# Substitutions in an antibody Fv modelled against molybdopterin synthase

The target is the catalytic subunit of a bacterial molybdopterin synthase, an enzyme of molybdenum cofactor biosynthesis. The site consists of two segments, distant in sequence, that each contribute strand, loop and helix. All structures and binding outcomes described here are computed, and none is measured.

Target sequence: MIAEITRAKIDGWRFDLRAHPQPQAGAEVVFTGVVRDTEGGRRIGALVYEHYEGMAQKELEKLALGAAERFGILDLRCVHRVGVIPVHEAAIVVLVRSKHRAEGFAAASWFMDRLKEVVPIWKTGSREA

Starting Fv: VH: EVQLQQSGPELVRPGASMKISCKASGYSLTNSFSNWVKQSHGKNLEWIGLIFLAKGGTSYNQKFKGKATLTVDKSSSTAYMELLSLTSEDSAVYYCARLYFKVNKGFQFAYWGQGTTLTVSS VL: QAVVTQESALTTSPGETVTLTCRSSTGAVTTSNYANWVQEKPDHLFTGLIGGTSNRLPGVPARFSGSLIGDKAALTITGAQTEDEAIYFCALDYSGVWVFGGGTKLTVL

Backbone model:
């Protein structure tokens, strides 16, 4: 299980997914959260994210382990971007590897719901287009 | 200005539970954390835990796990702390404090409530 | 579990410079501990002074400054005044777990 928080662009993160082979996996579920061109009804050029350093990392790791226990998946990897994130760029990428697809989809959905509910990563503002 | 208003003093019996509220007046920032602090006999401060007001994620002092439960009502910007299985050792003044993140300045305990006195009598 | 240690009491005089310190049992205090300084005056009046090691909160007099000195966080009062007589707590963050020091009683004679 890997959870990472970075200010670097993560749109090409899929290369790292293959650096850690999982020969038992019959399914890979990838979720990418992308910054949209509107926020609160206004057009924007970027979103600005910050996080509670240390705590956010610990909470993400806890959720990744919880997904493994709850759904019986093989692996969960997550990279969340913080700082200034331009429209159309990824804010988060989540990979779930599982034997079969059903638990993979369930784990990805649960992980994202819990992340949005409890992880201290938040928007501090936006930038105009 | 933000002002924090805590619920009033409580006199309770051992074994009971009780809930303290902390309501912000004025603007409430999404990047803030409600913290709870115990002060026994006008002396030491013990941090109990915090809750992220925007979401509800918590962090607890290990000593208070199982004793305190932190919740938030996001619509009213009100934080709550419930204390369980009260004993005389829980008699203290309890404070809420808002911890704010400021870009380039870090975390700041910017506002403190007036305190809630809890007396647990046999 | 970390322990945060402060001087129990200090005495100064009006116009003098006094420095209060805040030590961590886990090692040197760094900016990642987000050292905060909070003043307690009579009737349980708590006021935030410094956060994020050195950042003065709005409305706090300029005579209050925060820093790191050696392995410790420090609160310096440059030109102490009689109204500065109070108890001063430091608090350190350990990745979402805060620990308060025992407080320093400052007397201004």
């Amino acid at each position: 299980m890997i959870a990472e928080i970075t200010r670097a662009k993560i749109d090409g993160w899929r290369f790292d997914l293959r650096a850690h082979p999982q020969p038992q996996a019959g399914a890979e579920v990838v979720f990418t959260g992308v910054v949209r061109d509107t926020e609160g009804g206004r057009r924007i050029g970027a979103l600005v994210y910050e996080h509670y350093e240390g705590m956010a990392q610990k909470e993400l790791e806890k959720l990744a382990l919880g997904a493994a226990e709850r759904f019986g998946i093989l692996d969960l990897r997550c990279v969340h971007r913080v700082g200034v994130i331009p429209v159309h760029e990824a804010a988060i990428v989540v990979l779930v590897r599982s034997k079969h697809r059903a638990e993979g989809f369930a784990a990805a959905s649960w992980f994202m719901d819990r992340l949005k509910e409890v992880v201290p990563i938040w928007k501090t503002g936006s930038r105009e287009a | 200005e933000v002002q924090l208003q805590q619920s009033g003093p409580e006199l309770v019996r051992p074994g009971a539970s009780m809930k303290i509220s902390c309501k912000a007046s004025g603007y409430s920032l999404t990047n803030s954390f409600s913290n709870w602090v115990k002060q026994s006999h006008g002396k030491n401060l013990e941090w109990i835990g915090l809750i992220f007001l925007a979401k509800g994620g918590t962090s607890y002092n290990q000593k208070f796990k199982g004793k305190a439960t932190l919740t938030v009502d996001k619509s009213s910007s009100t934080a709550y702390m419930e204390l369980l299985s009260l004993t005389s050792e829980d008699s203290a003044v309890y404070y809420c404090a808002r911890l704010y993140f400021k870009v380039n300045k870090g975390f700041q305990f910017a506002y403190w409530g007036q305190g809630t006195t809890l007396t647990v009598s046999s | 579990q970390a322990v945060v240690t402060q001087e129990s009491a200090l005495t100064t005089s009006p116009g003098e410079t006094v420095t209060l310190t805040c030590r961590s049992s886990t090692g040197a205090v760094t900016t990642s501990n987000y050292a905060n300084w909070v003043q307690e005056k009579p009737d349980h009046l708590f006021t935030g002074l410094i956060g994020g090691t050195s950042n003065r909160l709005p409305g706090v007099p300029a005579r209050f400054s925060g820093s790191l000195i050696g392995d410790k966080a420090a609160l310096t009062i440059t030109g102490a005044q009689t109204e500065d007589e109070a108890i001063y707590f430091c608090a350190l963050d350990y990745s979402g777990v805060w620990v308060f020091g025992g407080g320093t009683k400052l007397t201004v004679l």

Numbering is sequential along each chain. Binder residues are marked VH or VL, and unmarked residues belong to the target. The site spans Glu50 to Lys58 and Leu115 to Trp122. Each candidate is built from and compared with the incumbent, the best design so far, which is initially the starting Fv.

## 1. VH p.Phe107Trp / VL p.Gly96Ser

This candidate underperforms the starting Fv in silico. In CDR-H3, VH Trp107 keeps the phenylalanine's contact with Tyr52 and also reaches Trp122. In CDR-L3, VL Ser96 rests against Tyr52 and Met55, which glycine only grazes. VH Phe33 gains Met55, but VH Phe101 loses Trp122 and VL Ser95 loses Gly54, suggesting that the added bulk displaces existing packing.

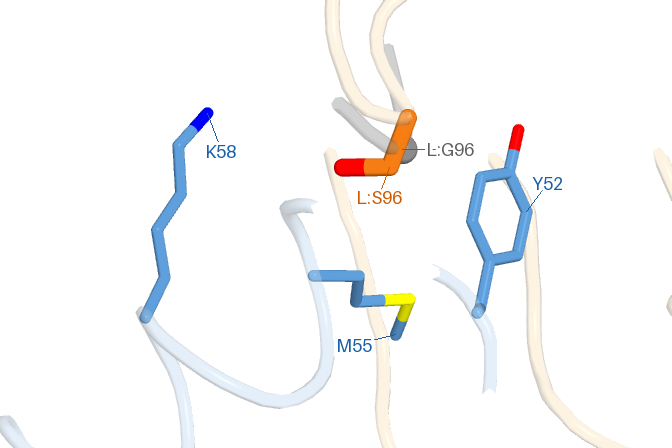
VL p.Gly96Ser is shown with target Tyr52, Met55 and Lys58, with the old side chain gray, the new one orange and target residues blue. The close-ups each come from a single predicted structure, whose polar contacts are dashed; the text goes by what most predictions agree on, which may be fewer bonds.

## 2. VH p.Phe107Ile / VL p.Tyr34Phe

The modelled interaction gets stronger, and this candidate becomes the incumbent. VH Ile107 lies against Tyr52 as the phenylalanine does, while VL Phe34 in CDR-L1, like the tyrosine, only brushes Glu53. VL Ser95 adds packing against Lys58, and VH Ser59 leaves Met55. An aliphatic side chain may fit better beside Tyr52, but neither substitution is tested alone.

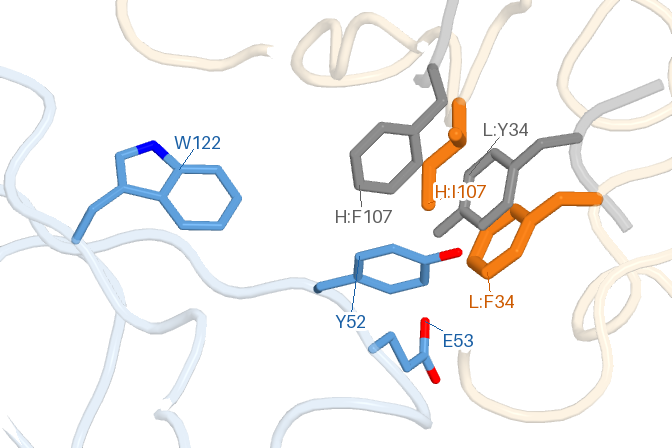
VH p.Phe107Ile / VL p.Tyr34Phe is shown with target Tyr52, Glu53 and Trp122.

## 3. VH p.Leu50Ile / VH p.Gly56Pro

With these CDR-H2 substitutions, the modelled interaction weakens. VH Leu50 packs against Met55, whereas isoleucine, branched nearer the backbone, meets Tyr52 instead. VH Pro56 stays at the fringe of Glu117, and VL Phe34 gains Glu53. Losing the methionine contact or constraining a flexible glycine position could each explain the decline.

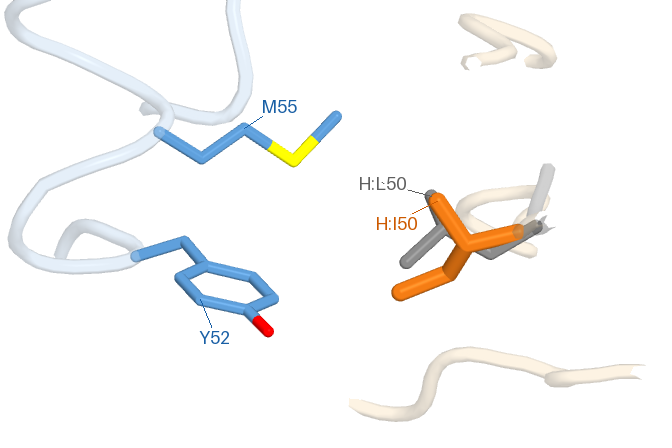
VH p.Leu50Ile is shown with target Tyr52 and Met55.

## 4. VH p.Leu99Val / VL p.Gly96Leu

This pair underperforms by a wide margin in silico. No reliable binding pose emerges, so its contacts cannot be read. In the incumbent, VH Leu99 of CDR-H3 packs against Tyr52, and VL Gly96 lies just beside Tyr52 and Met55. Valine may be too short for the first position, or leucine too large for the second.

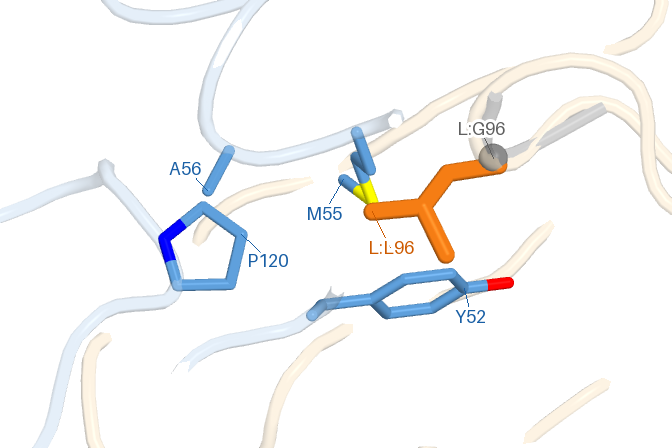
VL p.Gly96Leu, overlaid on the incumbent's pose, is shown with target Tyr52, Met55, Ala56 and Pro120.

## 5. VH p.Phe52Tyr / VH p.Leu99Ile

The modelled interaction is weaker than the incumbent's. VH Phe52 in CDR-H2 covers Pro120 and Trp122, but the tyrosine covers Val119 and Pro120, giving up the tryptophan. VH Ile99 nearly loses the leucine's contact with Tyr52. Both target aromatics thus lose a nonpolar partner, a plausible cause of the drop.

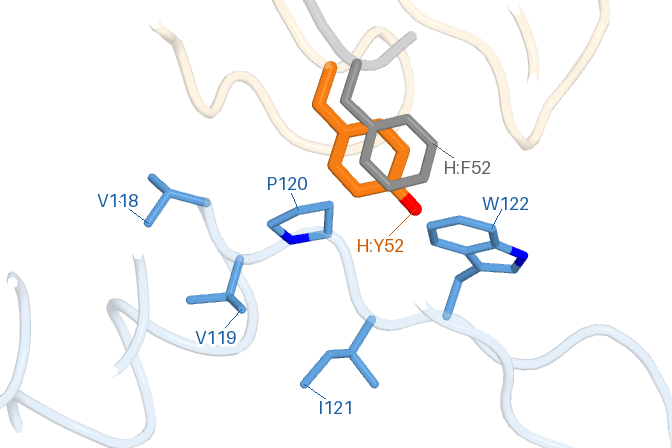
VH p.Phe52Tyr is shown with target Val118, Val119, Pro120, Ile121 and Trp122.

## 6. VH p.Gly57Ala / VH p.Phe101Ile

In silico, this candidate is level with the incumbent and is not retained. The methyl group of VH Ala57 in CDR-H2 turns a marginal approach to Val118 into packing. In CDR-H3, VH Ile101 contacts Tyr52, whereas the phenylalanine contacts Trp122. VH Ser59 regains Met55 and VL Phe34 gains Glu53, with no net benefit.

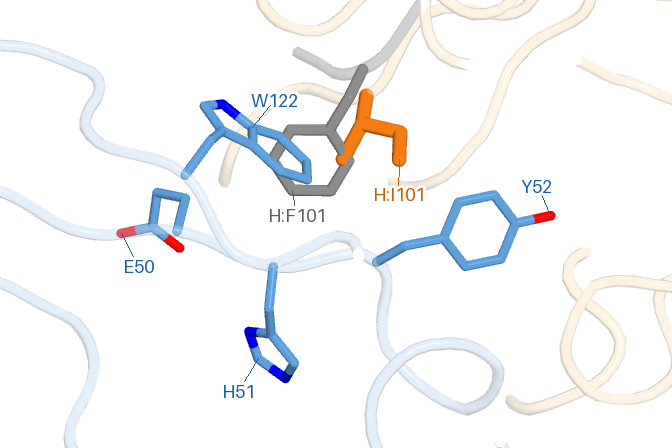
VH p.Phe101Ile is shown with target Glu50, His51, Tyr52 and Trp122.

## 7. VL p.Ser95Asn / VL p.Val97Pro

Here the modelled interaction gets much weaker. VL Asn95 keeps the Gly54 contact and the backbone hydrogen bond to Lys58, but loses the serine's packing against that lysine. VL Pro97, like valine, hardly reaches Lys58, and VH Ser59 regains Met55. These small shifts do not explain so large a decline, although proline might strain CDR-L3.

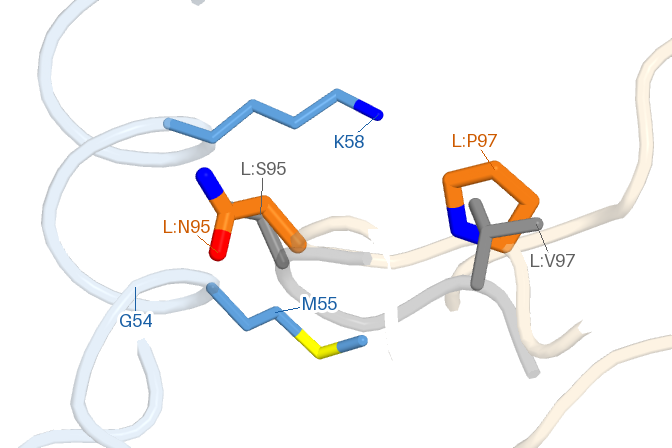
VL p.Ser95Asn / VL p.Val97Pro is shown with target Gly54, Met55 and Lys58.

## 8. VH p.Phe101Ile / VH p.Ile107Met

This candidate outperforms the incumbent in silico and replaces it. VH Ile101 now spans Tyr52 and Trp122, where phenylalanine reaches only the latter, and VH Met107 maintains the Tyr52 contact. VH Leu50 gains Tyr52, VH Ser59 gains Met55 and VL Phe34 gains Glu53. Since VH Ile101 brings no net gain in candidate 6, the flexible methionine may help it settle between the rings.

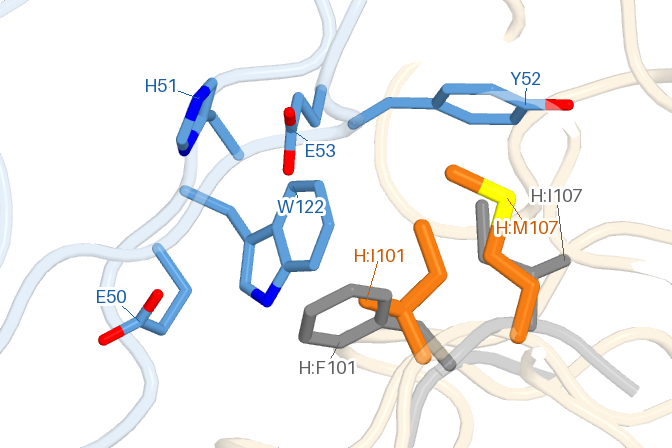
VH p.Phe101Ile / VH p.Ile107Met is shown with target Glu50, His51, Tyr52, Glu53 and Trp122.

## 9. VH p.Phe52Tyr / VL p.Ser95Gly

A sharp weakening of the modelled interaction follows. This time VH Tyr52 preserves contact with both Pro120 and Trp122. VL Gly95 retains the backbone hydrogen bond to Lys58, and VL Tyr94 adds another, but packing against Gly54 and Lys58 disappears. The missing serine side chain is a likely contributor, though a hydroxyl added to the nonpolar VH contact may also be costly.

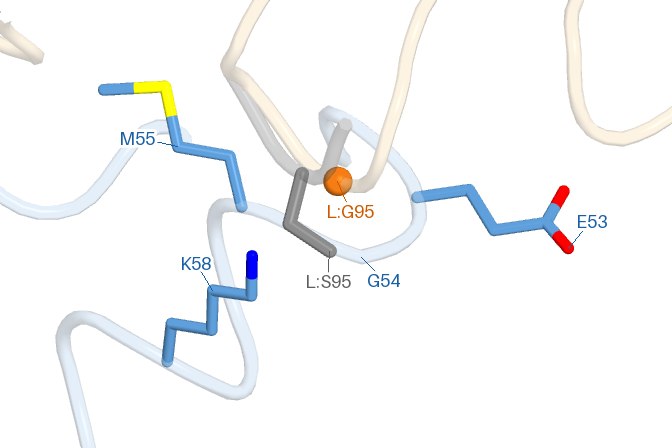
VL p.Ser95Gly is shown with target Glu53, Gly54, Met55 and Lys58.

## 10. VH p.Gly57Ala / VH p.Ala110Val

The modelled interaction is essentially unchanged, and the incumbent stays. VH Ala57 again packs against Val118, which glycine only skims. VH position 110 in CDR-H3 makes no consistent target contact as either residue. The small added patch at Val118 appears to be worth little.

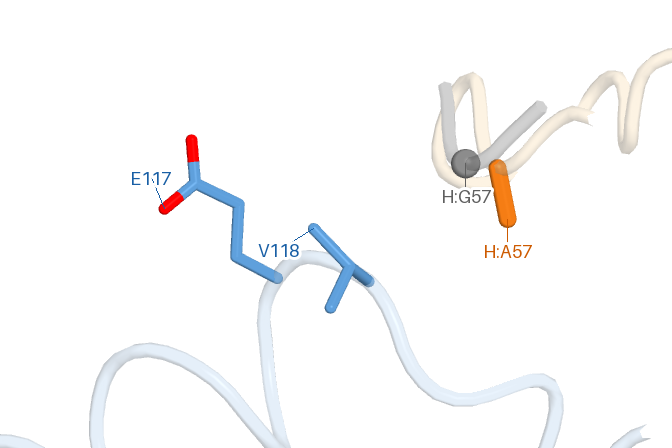
VH p.Gly57Ala is shown with target Glu117 and Val118.

## 11. VH p.Phe33Leu / VL p.Ser95Val

In silico, the candidate underperforms severely. VH Phe33 in CDR-H1 bridges Tyr52, Pro120 and Trp122, while leucine holds only Tyr52. VL Val95 keeps the serine's contacts. The surroundings rearrange: VH Phe52 gains Tyr52 and Met55, VH Leu50 loses Met55, and VH Leu99 loses Tyr52. VH Lys55 leaves Glu117 and hydrogen-bonds to the Leu115 backbone. Loss of the broad ring joining both target segments is the most evident explanation, though it is not isolated.

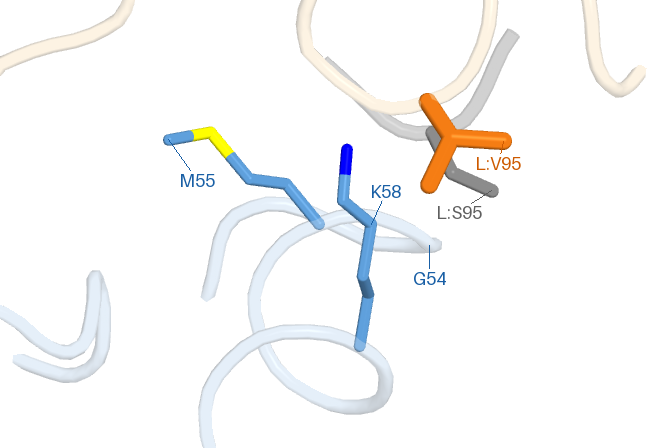
VL p.Ser95Val is shown with target Gly54, Met55 and Lys58.

## 12. VH p.Gln108Arg / VH p.Ala110Val

This pair performs about as well as the incumbent in silico and is set aside. Neither CDR-H3 position engages the target consistently, before or after substitution. The added charge and bulk are presumably too far from the site to matter.

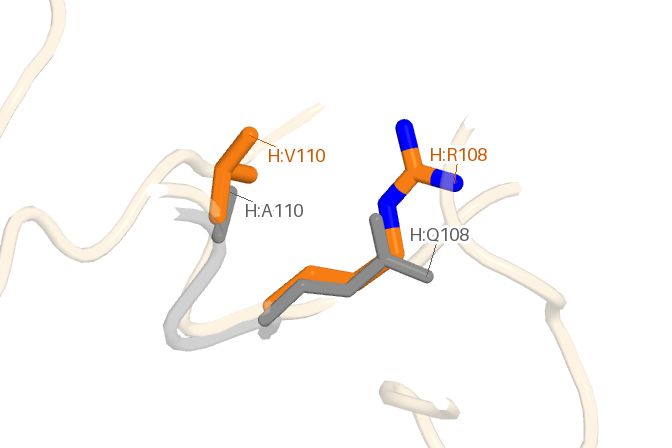
VH p.Gln108Arg / VH p.Ala110Val is shown, with no target residue near enough to draw.

## 13. VL p.Ser95Leu / VL p.Trp98Leu

The modelled interaction becomes far weaker. VL Leu95 preserves the contacts with Gly54 and Lys58, including the backbone hydrogen bond. VL Trp98 in CDR-L3 hydrogen-bonds to Tyr52, but leucine has no side-chain donor and scarcely meets it. Losing that bond probably matters, although bulk at VL position 95 may contribute.

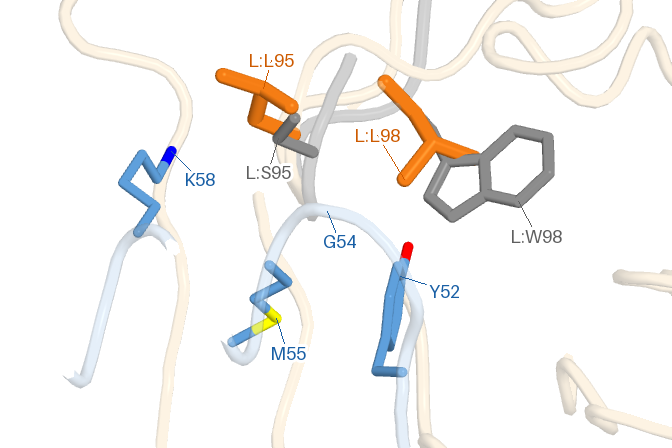
VL p.Ser95Leu / VL p.Trp98Leu is shown with target Tyr52, Gly54, Met55 and Lys58.

## 14. VH p.Gly57Ala / VH p.Thr58His

The modelled interaction strengthens, making this the new incumbent. VH Ala57 now packs against Pro120, while VH His58, like threonine, only skirts Met55. VH Gly56 forms a backbone-to-backbone hydrogen bond with Glu117, VH Lys55 shifts its packing from Glu117 to Val119, and VH Phe52 releases Pro120. Because earlier pairings of VH Ala57 are neutral, histidine may act indirectly by reseating CDR-H2.

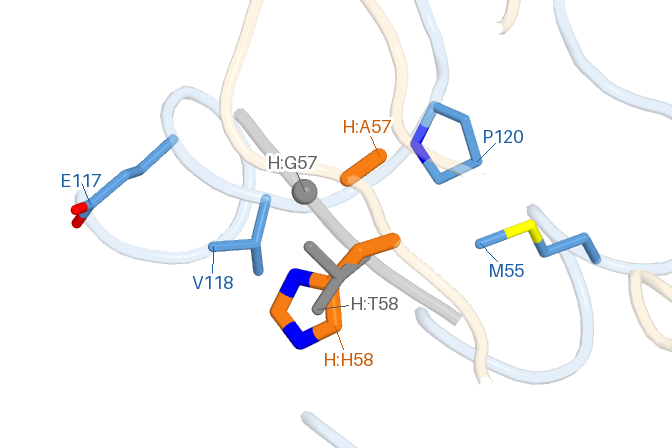
VH p.Gly57Ala / VH p.Thr58His is shown with target Met55, Glu117, Val118 and Pro120.

## 15. VH p.His58Thr / VL p.Ser95Gly

This candidate underperforms in silico. VH Thr58 remains marginal to Met55, yet CDR-H2 loses its new Glu117 hydrogen bond and Val119 packing, and Pro120 passes from VH Ala57 back to VH Phe52. This supports an indirect role for histidine. VL Gly95 again keeps its backbone bond but sheds packing against Gly54 and Lys58, while VL Tyr94 adds a backbone bond to Lys58. Either substitution could account for the decline.

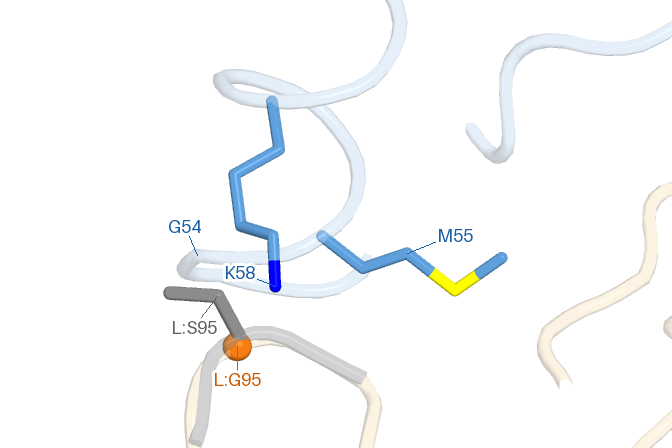
VL p.Ser95Gly is shown with target Gly54, Met55 and Lys58.

## The best design and what the target favors

Candidate 14 is the best design overall, with a confidently predicted interface and a modelled interaction far stronger than that of the starting Fv. It carries VH p.Gly57Ala / VH p.Thr58His / VH p.Phe101Ile / VH p.Phe107Met / VL p.Tyr34Phe.

Final Fv: VH: EVQLQQSGPELVRPGASMKISCKASGYSLTNSFSNWVKQSHGKNLEWIGLIFLAKGAHSYNQKFKGKATLTVDKSSSTAYMELLSLTSEDSAVYYCARLYIKVNKGMQFAYWGQGTTLTVSS VL: QAVVTQESALTTSPGETVTLTCRSSTGAVTTSNFANWVQEKPDHLFTGLIGGTSNRLPGVPARFSGSLIGDKAALTITGAQTEDEAIYFCALDYSGVWVFGGGTKLTVL

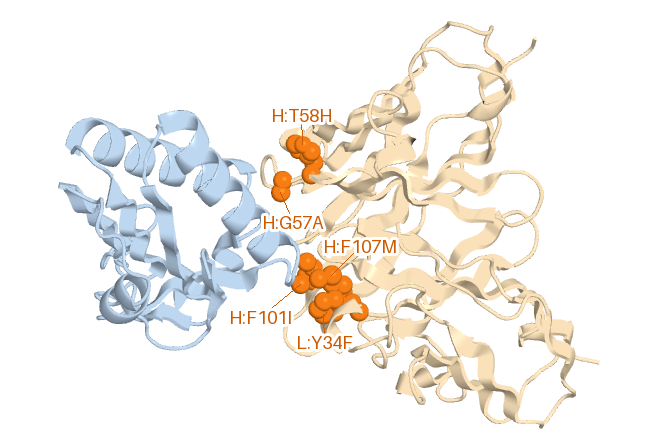
The final complex is shown with the target pale blue, the binder pale orange and side chains that differ from the start as orange spheres.

Because substitutions come in pairs, preferences at single positions are inferences. The predictions favor enclosing Tyr52 with aliphatic side chains, namely VH Leu50, Leu99, Ile101 and Met107, while VL Asp93 and Trp98 supply hydrogen bonds to it. They favor phenylalanine at VH 33 to bridge Tyr52, Pro120 and Trp122, and at VH 52 to cover Trp122.

At the edges, the models prefer small VL Ser95 against Gly54 and Lys58, with glycine next to it at VL 96. CDR-H2 does best with VH Ala57 and His58 together, VH Lys55 bonding to the backbone of Val119 and Ile121, and VH Gly56 to that of Glu117.

The predictions disfavor candidates that replace VL Ser95 or Trp98, enlarge VL Gly96, shrink VH Phe33, add a hydroxyl to VH Phe52, put β-branched residues at VH 50 or 99, or introduce proline at VH 56 or VL 97. The substitutions tried at VH 108 and 110, away from the target, offer no predicted gain.